The starting design is a nanobody modelled against a nucleotide modification associated domain-containing protein from Flavobacteriaceae.

Target: MNKTIAQYNEVISQCKQLFVSKMTDYGSAWRILRLPSLTDQIFIKAQRIRGLQENKPRKIQEDETAEFVGIVNYSAMALIQIEKGVAQQPDLDTQQATQWYDKVVEQTRQLMEDKTTIMARLGVICESVHLLI

Starting nanobody: QVQLVESGGGLVQAGGSLRLSCGASGTSFSRLSMGWYRQASGKQRELVASISKKGGTNYADSVKGRFTISRDNAKNTVYLQMNSLKPEDTAVYYCKALWMSRDDDSFYWGQGTQVTVSS

Predicted complex (target, then binder):
Amino acid sequence: MNKTIAQYNEVISQCKQLFVSKMTDYGSAWRILRLPSLTDQIFIKAQRIRGLQENKPRKIQEDETAEFVGIVNYSAMALIQIEKGVAQQPDLDTQQATQWYDKVVEQTRQLMEDKTTIMARLGVICESVHLLI
Amino acid sequence: QVQLVESGGGLVQAGGSLRLSCGASGTSFSRLSMGWYRQASGKQRELVASISKKGGTNYADSVKGRFTISRDNAKNTVYLQMNSLKPEDTAVYYCKALWMSRDDDSFYWGQGTQVTVSS
Repeated sequence: MNKTIAQYNEVISQCKQLFVSKMTDYGSAWRILRLPSLTDQIFIKAQRIRGLQENKPRKIQEDETAEFVGIVNYSAMALIQIEKGVAQQPDLDTQQATQWYDKVVEQTRQLMEDKTTIMARLGVICESVHLLI
Repeated sequence: QVQLVESGGGLVQAGGSLRLSCGASGTSFSRLSMGWYRQASGKQRELVASISKKGGTNYADSVKGRFTISRDNAKNTVYLQMNSLKPEDTAVYYCKALWMSRDDDSFYWGQGTQVTVSS
């Protein structure tokens, strides 16, 4: 349990660095995306991971990790879109978006702690992402 | 391909200071977001500080007020100034670069530099 939460936190710190960096560079354009569009982005990244796993040994481990980090961040954005609704225009600055990101990530972490048996599956996913890093 | 080389690690007494450097090559440094991570023995790697290509910084709570991240784009270098060091800061410190585009992201890691803080 504590090991799984520590591994979750490590993975999230890397995901958050990417999320905040992209907010700084590109702003909150993702706030206008509907859920099917976010799902499409997750699907594209999953397809790229499968392609990398077809034995292309170069800087593949680092590229695969970046794709998984992208999936985590698009999932976090989808959770935000579910709760806040889709916006008509970019409506968050980096600080506001980071607060929402932290909120949905913390909700996920607390669910893991509260429902250990249910969260065993999530803990395996976090451990797998850590190993790829 | 981006290559990162850390330097500046070493042994220092508690309360002391060190400055870590990470030199980057192989791409336009001004396009990179940079970060410092650390891994203490037996622990998971954690983000210590990050700096975006536009200069926005972020710090772990455990180092706020003691550590400062900065960048010098002319020298293709990111720095971590570590003041008021504690034994708990003992770890291998890794430089990480994020190359980002709208459709594709790449991560690059340095080999790490050891920082040891004695009591």

Numbering is sequential along each chain, not an antibody scheme. The nanobody lies against target helices, its framework meeting Glu10, Gln14 and Gln17, and its CDR2 reaching Thr24 and Asp25. CDR3 covers the target's Leu18 and Lys22 and extends to Arg48 and Val69. All structures and binding effects here are a prediction model's presumably reasonable guesses, not measurements. Each mutant is compared with the baseline, the best design so far.

## Mutant 1

Q: In CDR3, Phe107 rests against the target's Leu18, Thr65, Ala66 and Val69. What does Phe107Gln do?

A: It brings a large predicted loss, and the nanobody can no longer be placed reliably. A polar amide is probably a poor substitute for a ring on this mostly nonpolar patch.

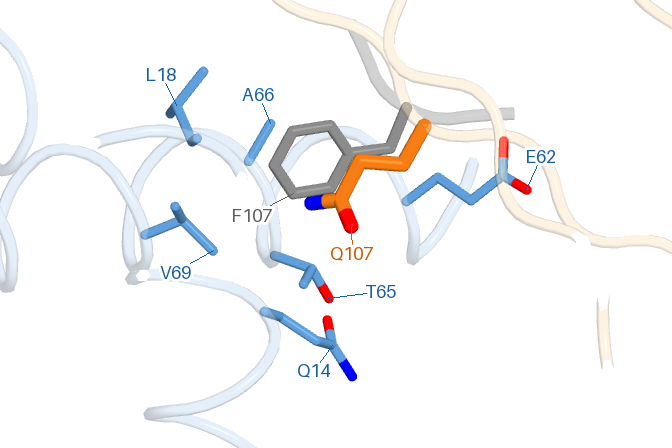
Phe107Gln near target Leu18, Thr65, Ala66 and Val69, with the old side chain gray, the new one orange and target residues blue. Here and below, any dashes link polar atoms that lie close in one sampled model; the text goes by what most predictions agree on, which may be fewer bonds.

## Mutant 2

Q: CDR3's Met100 contacts target Leu18, Ser21 and Lys22, while Ser106 grazes target Asp63. How does Met100Val/Ser106Lys fare?

A: The calculation favors it, and it becomes the baseline. Val100 keeps Leu18 and Lys22, and Lys106 forms a salt bridge with Asp63, although binder Asp104 loses its bridge to target Arg48. The new charge pair may help, but neither mutation is tested alone.

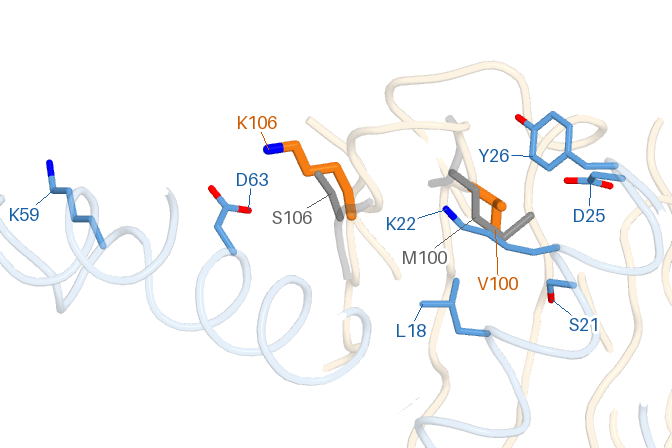
Met100Val/Ser106Lys with target Leu18, Ser21, Lys22 and Asp63.

## Mutant 3

Q: Can Phe107Met stand in for the ring against target Leu18, Thr65, Ala66 and Val69?

A: It is expected to reduce affinity, so Phe107 stays. Methionine retains only Val69, and binder Lys96 loses its hydrogen bond to target Gln14. Hydrophobicity alone seems insufficient without the ring's broad face.

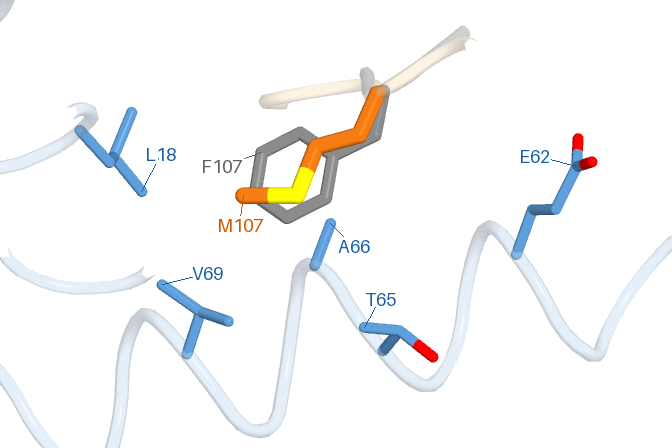
Phe107Met beside target Leu18, Thr65, Ala66 and Val69.

## Mutant 4

Q: Lys53 in CDR2 forms a salt bridge with target Asp25, and Leu98 in CDR3 lies against target Gln17 and Leu18. What follows from Lys53Arg/Leu98Ile?

A: A predicted gain, and both mutations carry forward. Arg53 keeps the bridge and also nestles against Asp25. Ile98 holds the same partners, while binder Val100 leaves Leu18. Arginine's broad charged group may fit better, though the credit cannot be divided.

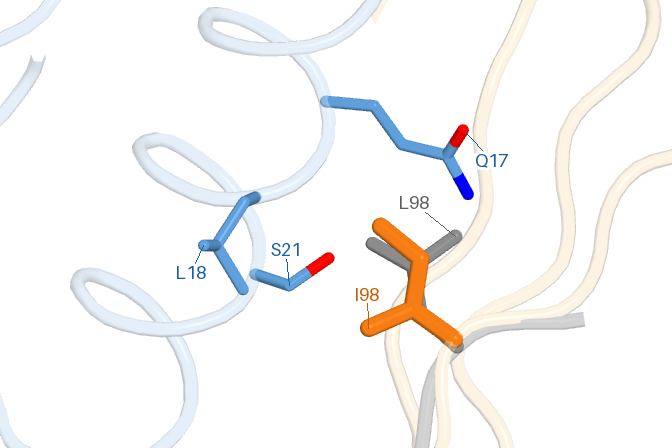
Leu98Ile with target Gln17, Leu18 and Ser21.

## Mutant 5

Q: CDR3's Asp104 sits near a like charge, target Glu67, and Phe107 now covers target Thr65, Ala66 and Val69. What about Asp104Glu/Phe107Ile?

A: The calculation strongly disfavors it. Glu104 remains near Glu67, Ile107 reaches only Ala66, and the bond from binder Lys96 to target Gln14 disappears. Losing the ring is a plausible cause, though Glu104 may contribute.

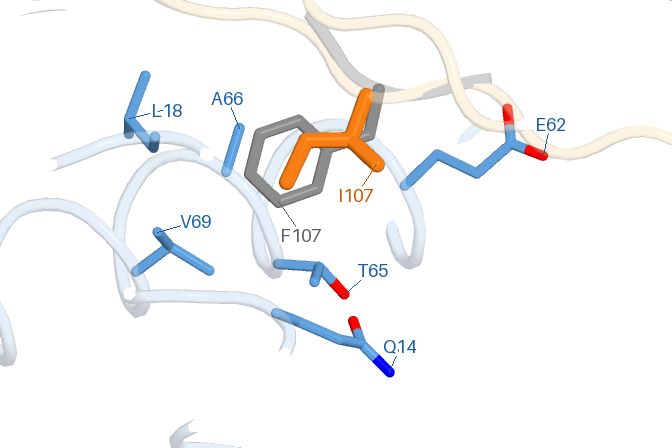
Phe107Ile near target Thr65, Ala66 and Val69.

## Mutant 6

Q: Asn58 in CDR2 only brushes target Lys16. Does Asn58Arg change anything?

A: Predicted affinity is essentially unchanged, and the baseline stands. Arg58 reaches target Val20 and Thr98, but a positive charge near Lys16 may offset that benefit.

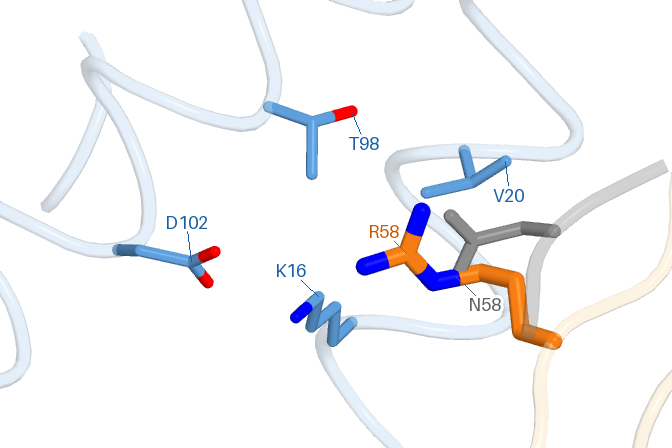
Asn58Arg among target Lys16, Val20, Thr98 and Asp102.

## Mutant 7

Q: Arg53 pairs with target Asp25, and the backbone of CDR3's Ser101 hydrogen-bonds to target Lys22. How is Arg53Phe/Ser101Thr judged?

A: It is a predicted loss. Thr101 keeps the backbone bond, though neighboring Arg102 loses its own to Lys22. Phe53 touches Asp25 but cannot form a salt bridge. Binder Ser52 and Lys54 gain hydrogen bonds to Asp25, apparently without compensating.

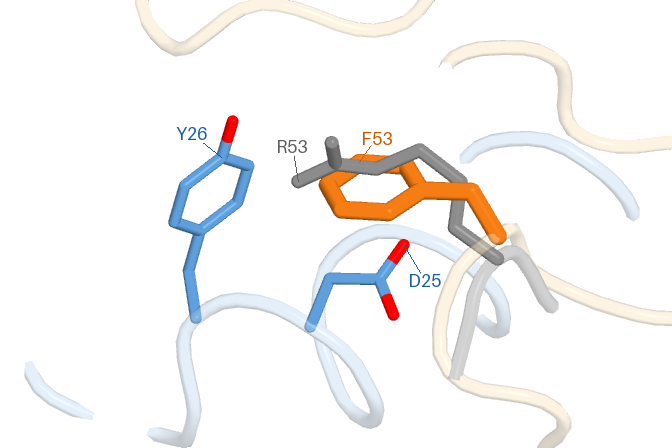
Arg53Phe beside target Asp25 and Tyr26.

## Mutant 8

Q: In CDR3, Val100 touches target Lys22, while Asp105 bridges to that lysine and contacts target Leu18. Where does Val100Gly/Asp105Glu lead?

A: The calculation is indifferent, so neither is kept. Gly100 has no lasting contact, but Glu105 preserves both of aspartate's interactions. Binder Ser101 loses its bond to Lys22, while CDR2 gains bonds to target Asp25 and Tyr26, perhaps balancing the losses.

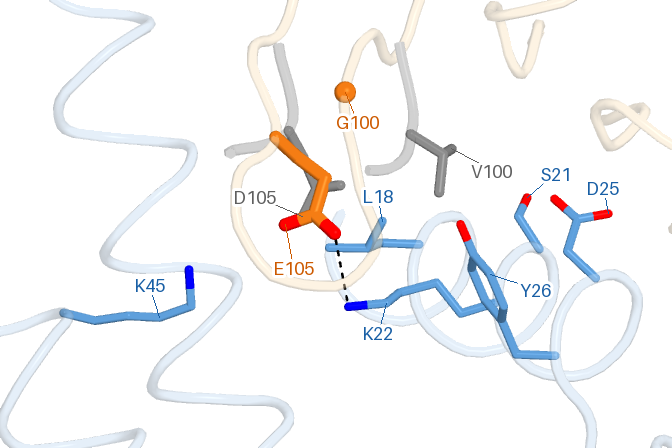
Val100Gly/Asp105Glu with target Leu18, Lys22 and Tyr26.

## Mutant 9

Q: Ser33 in CDR1 hydrogen-bonds to target Ser21, as Ser101's backbone does to target Lys22. What comes of Ser33Leu/Ser101Thr?

A: Affinity is expected to fall sharply. Thr101 keeps its bond, but Leu33 merely rests against Ser21, and framework contacts with target Ala6 and Glu10 are lost. Bulk at 33 may shift the whole nanobody, though its effect is not isolated.

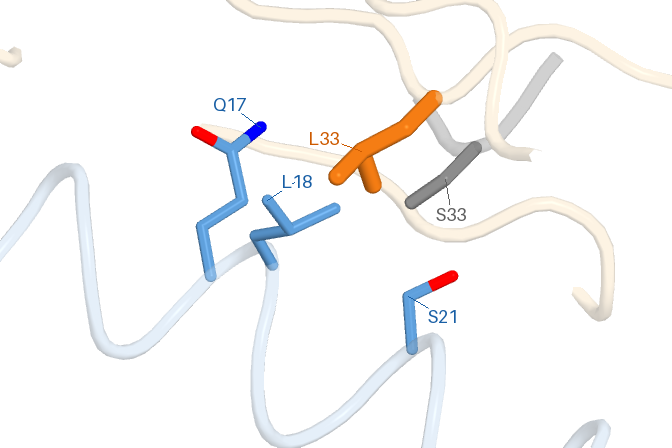
Ser33Leu near target Gln17, Leu18 and Ser21.

## Mutant 10

Q: CDR2's Ser52 touches target Thr24, and Phe107 covers target Thr65, Ala66 and Val69. What happens with Ser52Met/Phe107Tyr?

A: The predicted loss is large, with no dependable binding arrangement to inspect. Either the longer methionine or tyrosine's added hydroxyl could crowd the interface.

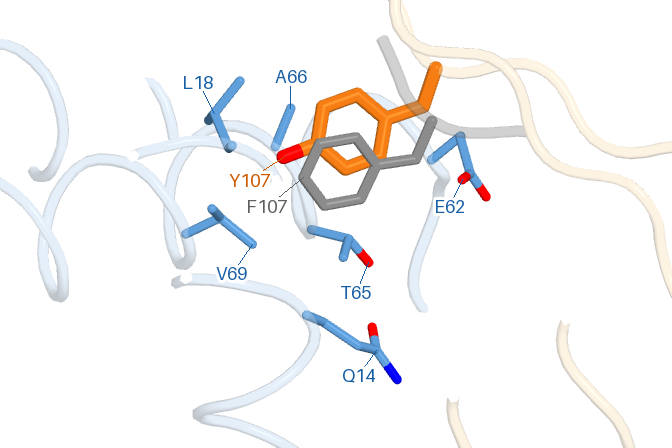
Phe107Tyr with target Thr65, Ala66 and Val69.

## Mutant 11

Q: Ser50 in CDR2 lies against target Gln17. What if it changes along with the ring over target Thr65, Ala66 and Val69, in Ser50Thr/Phe107Pro?

A: This pair is heavily disfavored by the calculation. Thr50 still meets Gln17, whereas Pro107 only skims Ala66. Proline likely leaves the patch uncovered and may distort the loop.

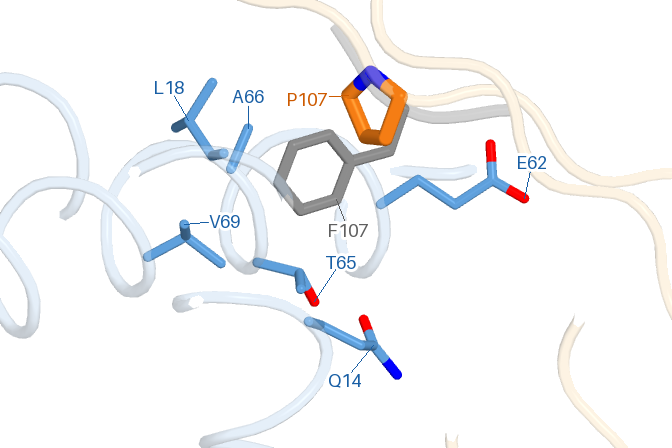
Phe107Pro beside target Thr65, Ala66 and Val69.

## Mutant 12

Q: Ser101's backbone and Asp105's side chain both engage target Lys22, with Asp105 also touching target Leu18. How does Ser101Tyr/Asp105Arg do?

A: It is expected to reduce affinity. Tyr101 finds no stable partner, and Arg105 keeps Leu18 but puts positive charge beside Lys22. Binder Val100 and Arg102 also release that lysine. Dismantling this network probably outweighs new bonds to target Gln17 and Asp25.

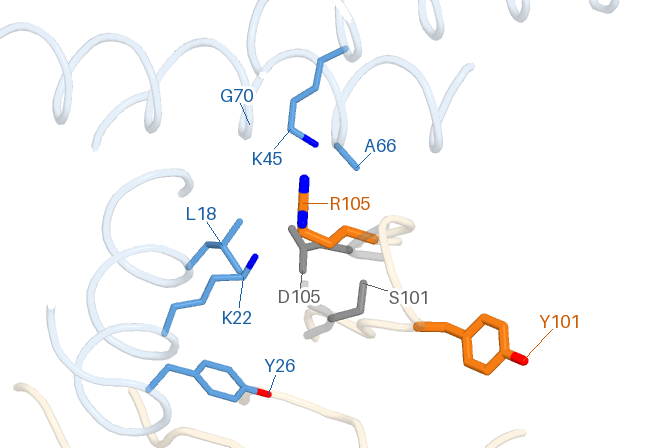
Ser101Tyr/Asp105Arg near target Leu18, Lys22 and Tyr26.

## Mutant 13

Q: Ser33 bonds to target Ser21, and Ile98 contacts target Gln17 and Leu18. What is the effect of Ser33Tyr/Ile98Leu?

A: A steep predicted loss. Tyr33 lies against Ser21 and hydrogen-bonds to target Asp25, but binder Ser101 and Arg102 lose their backbone bonds to target Lys22. Leu98 keeps the same partners and served in earlier baselines, so bulk at 33 is the likelier cause.

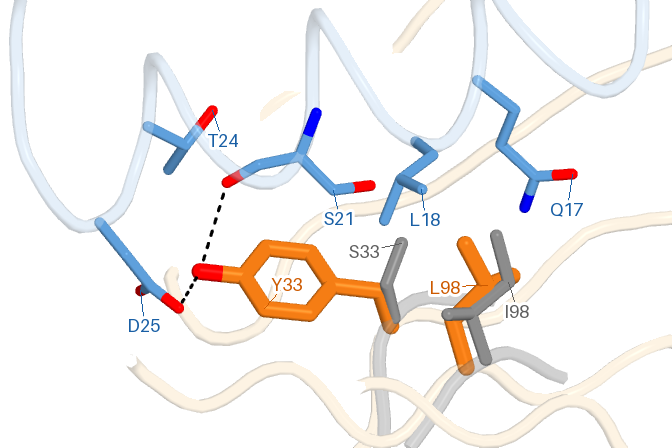
Ser33Tyr/Ile98Leu with target Gln17, Leu18, Ser21 and Asp25.

## Mutant 14

Q: Asn58 still makes only glancing contact with target Lys16. What does Asn58Leu do?

A: It is expected to enhance affinity and joins the baseline. Leu58 settles against Lys16, probably using the nonpolar stem of the lysine without adding charge as arginine does.

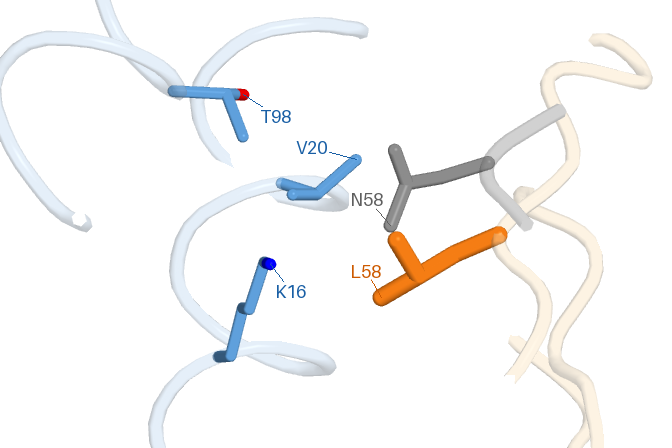
Asn58Leu beside target Lys16, Val20 and Thr98.

## Mutant 15

Q: CDR3's Asp103 holds target Arg48 through a backbone hydrogen bond and a salt bridge. How does Asp103Gly compare?

A: The prediction hardly moves, and Asp103 stays. Glycine gives up the bridge, but its backbone bonds to both Arg48 and target Lys45, which may make up the difference.

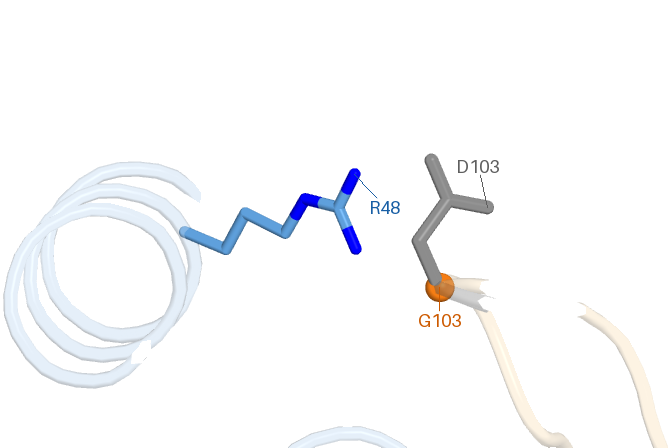
Asp103Gly near target Arg48.

## What the target wants

The best design is mutant 14, carrying Lys53Arg/Asn58Leu/Leu98Ile/Met100Val/Ser106Lys. The calculation strongly favors it over the start and models its interface confidently.

Final nanobody: QVQLVESGGGLVQAGGSLRLSCGASGTSFSRLSMGWYRQASGKQRELVASISRKGGTLYADSVKGRFTISRDNAKNTVYLQMNSLKPEDTAVYYCKAIWVSRDDDKFYWGQGTQVTVSS

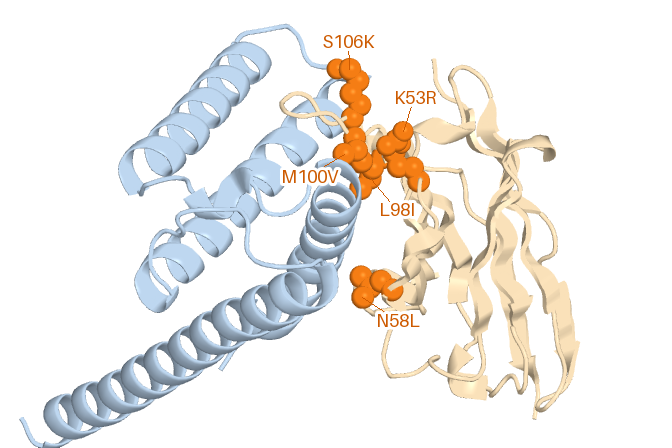
The final complex, with the target pale blue, the binder pale orange and side chains that differ from the start as orange spheres.

The predictions favor phenylalanine at binder position 107, over target Thr65, Ala66 and Val69, and a small hydrogen-bonding serine at 33, facing target Ser21. They favor leucine at 58 against target Lys16 and an aliphatic side chain at 98 against target Gln17 and Leu18. Binder Tyr37 and Lys96 retain hydrogen bonds to target Gln17 and Gln14, respectively, but neither is varied.

Complementary charges also appear useful: arginine at 53 for target Asp25, and an acid at 105 for target Lys22, supported by backbone bonds from 101 and 102. The side chains at 100 and 103 look less essential. Lys106 arrives with a predicted gain, but its bridge to target Asp63 is absent from the final model.

Above all, the predictions argue against replacing Phe107. With less certainty, since these mutations come in pairs, they also discourage bulk at 33, removing the charge at 53 and reversing it at 105.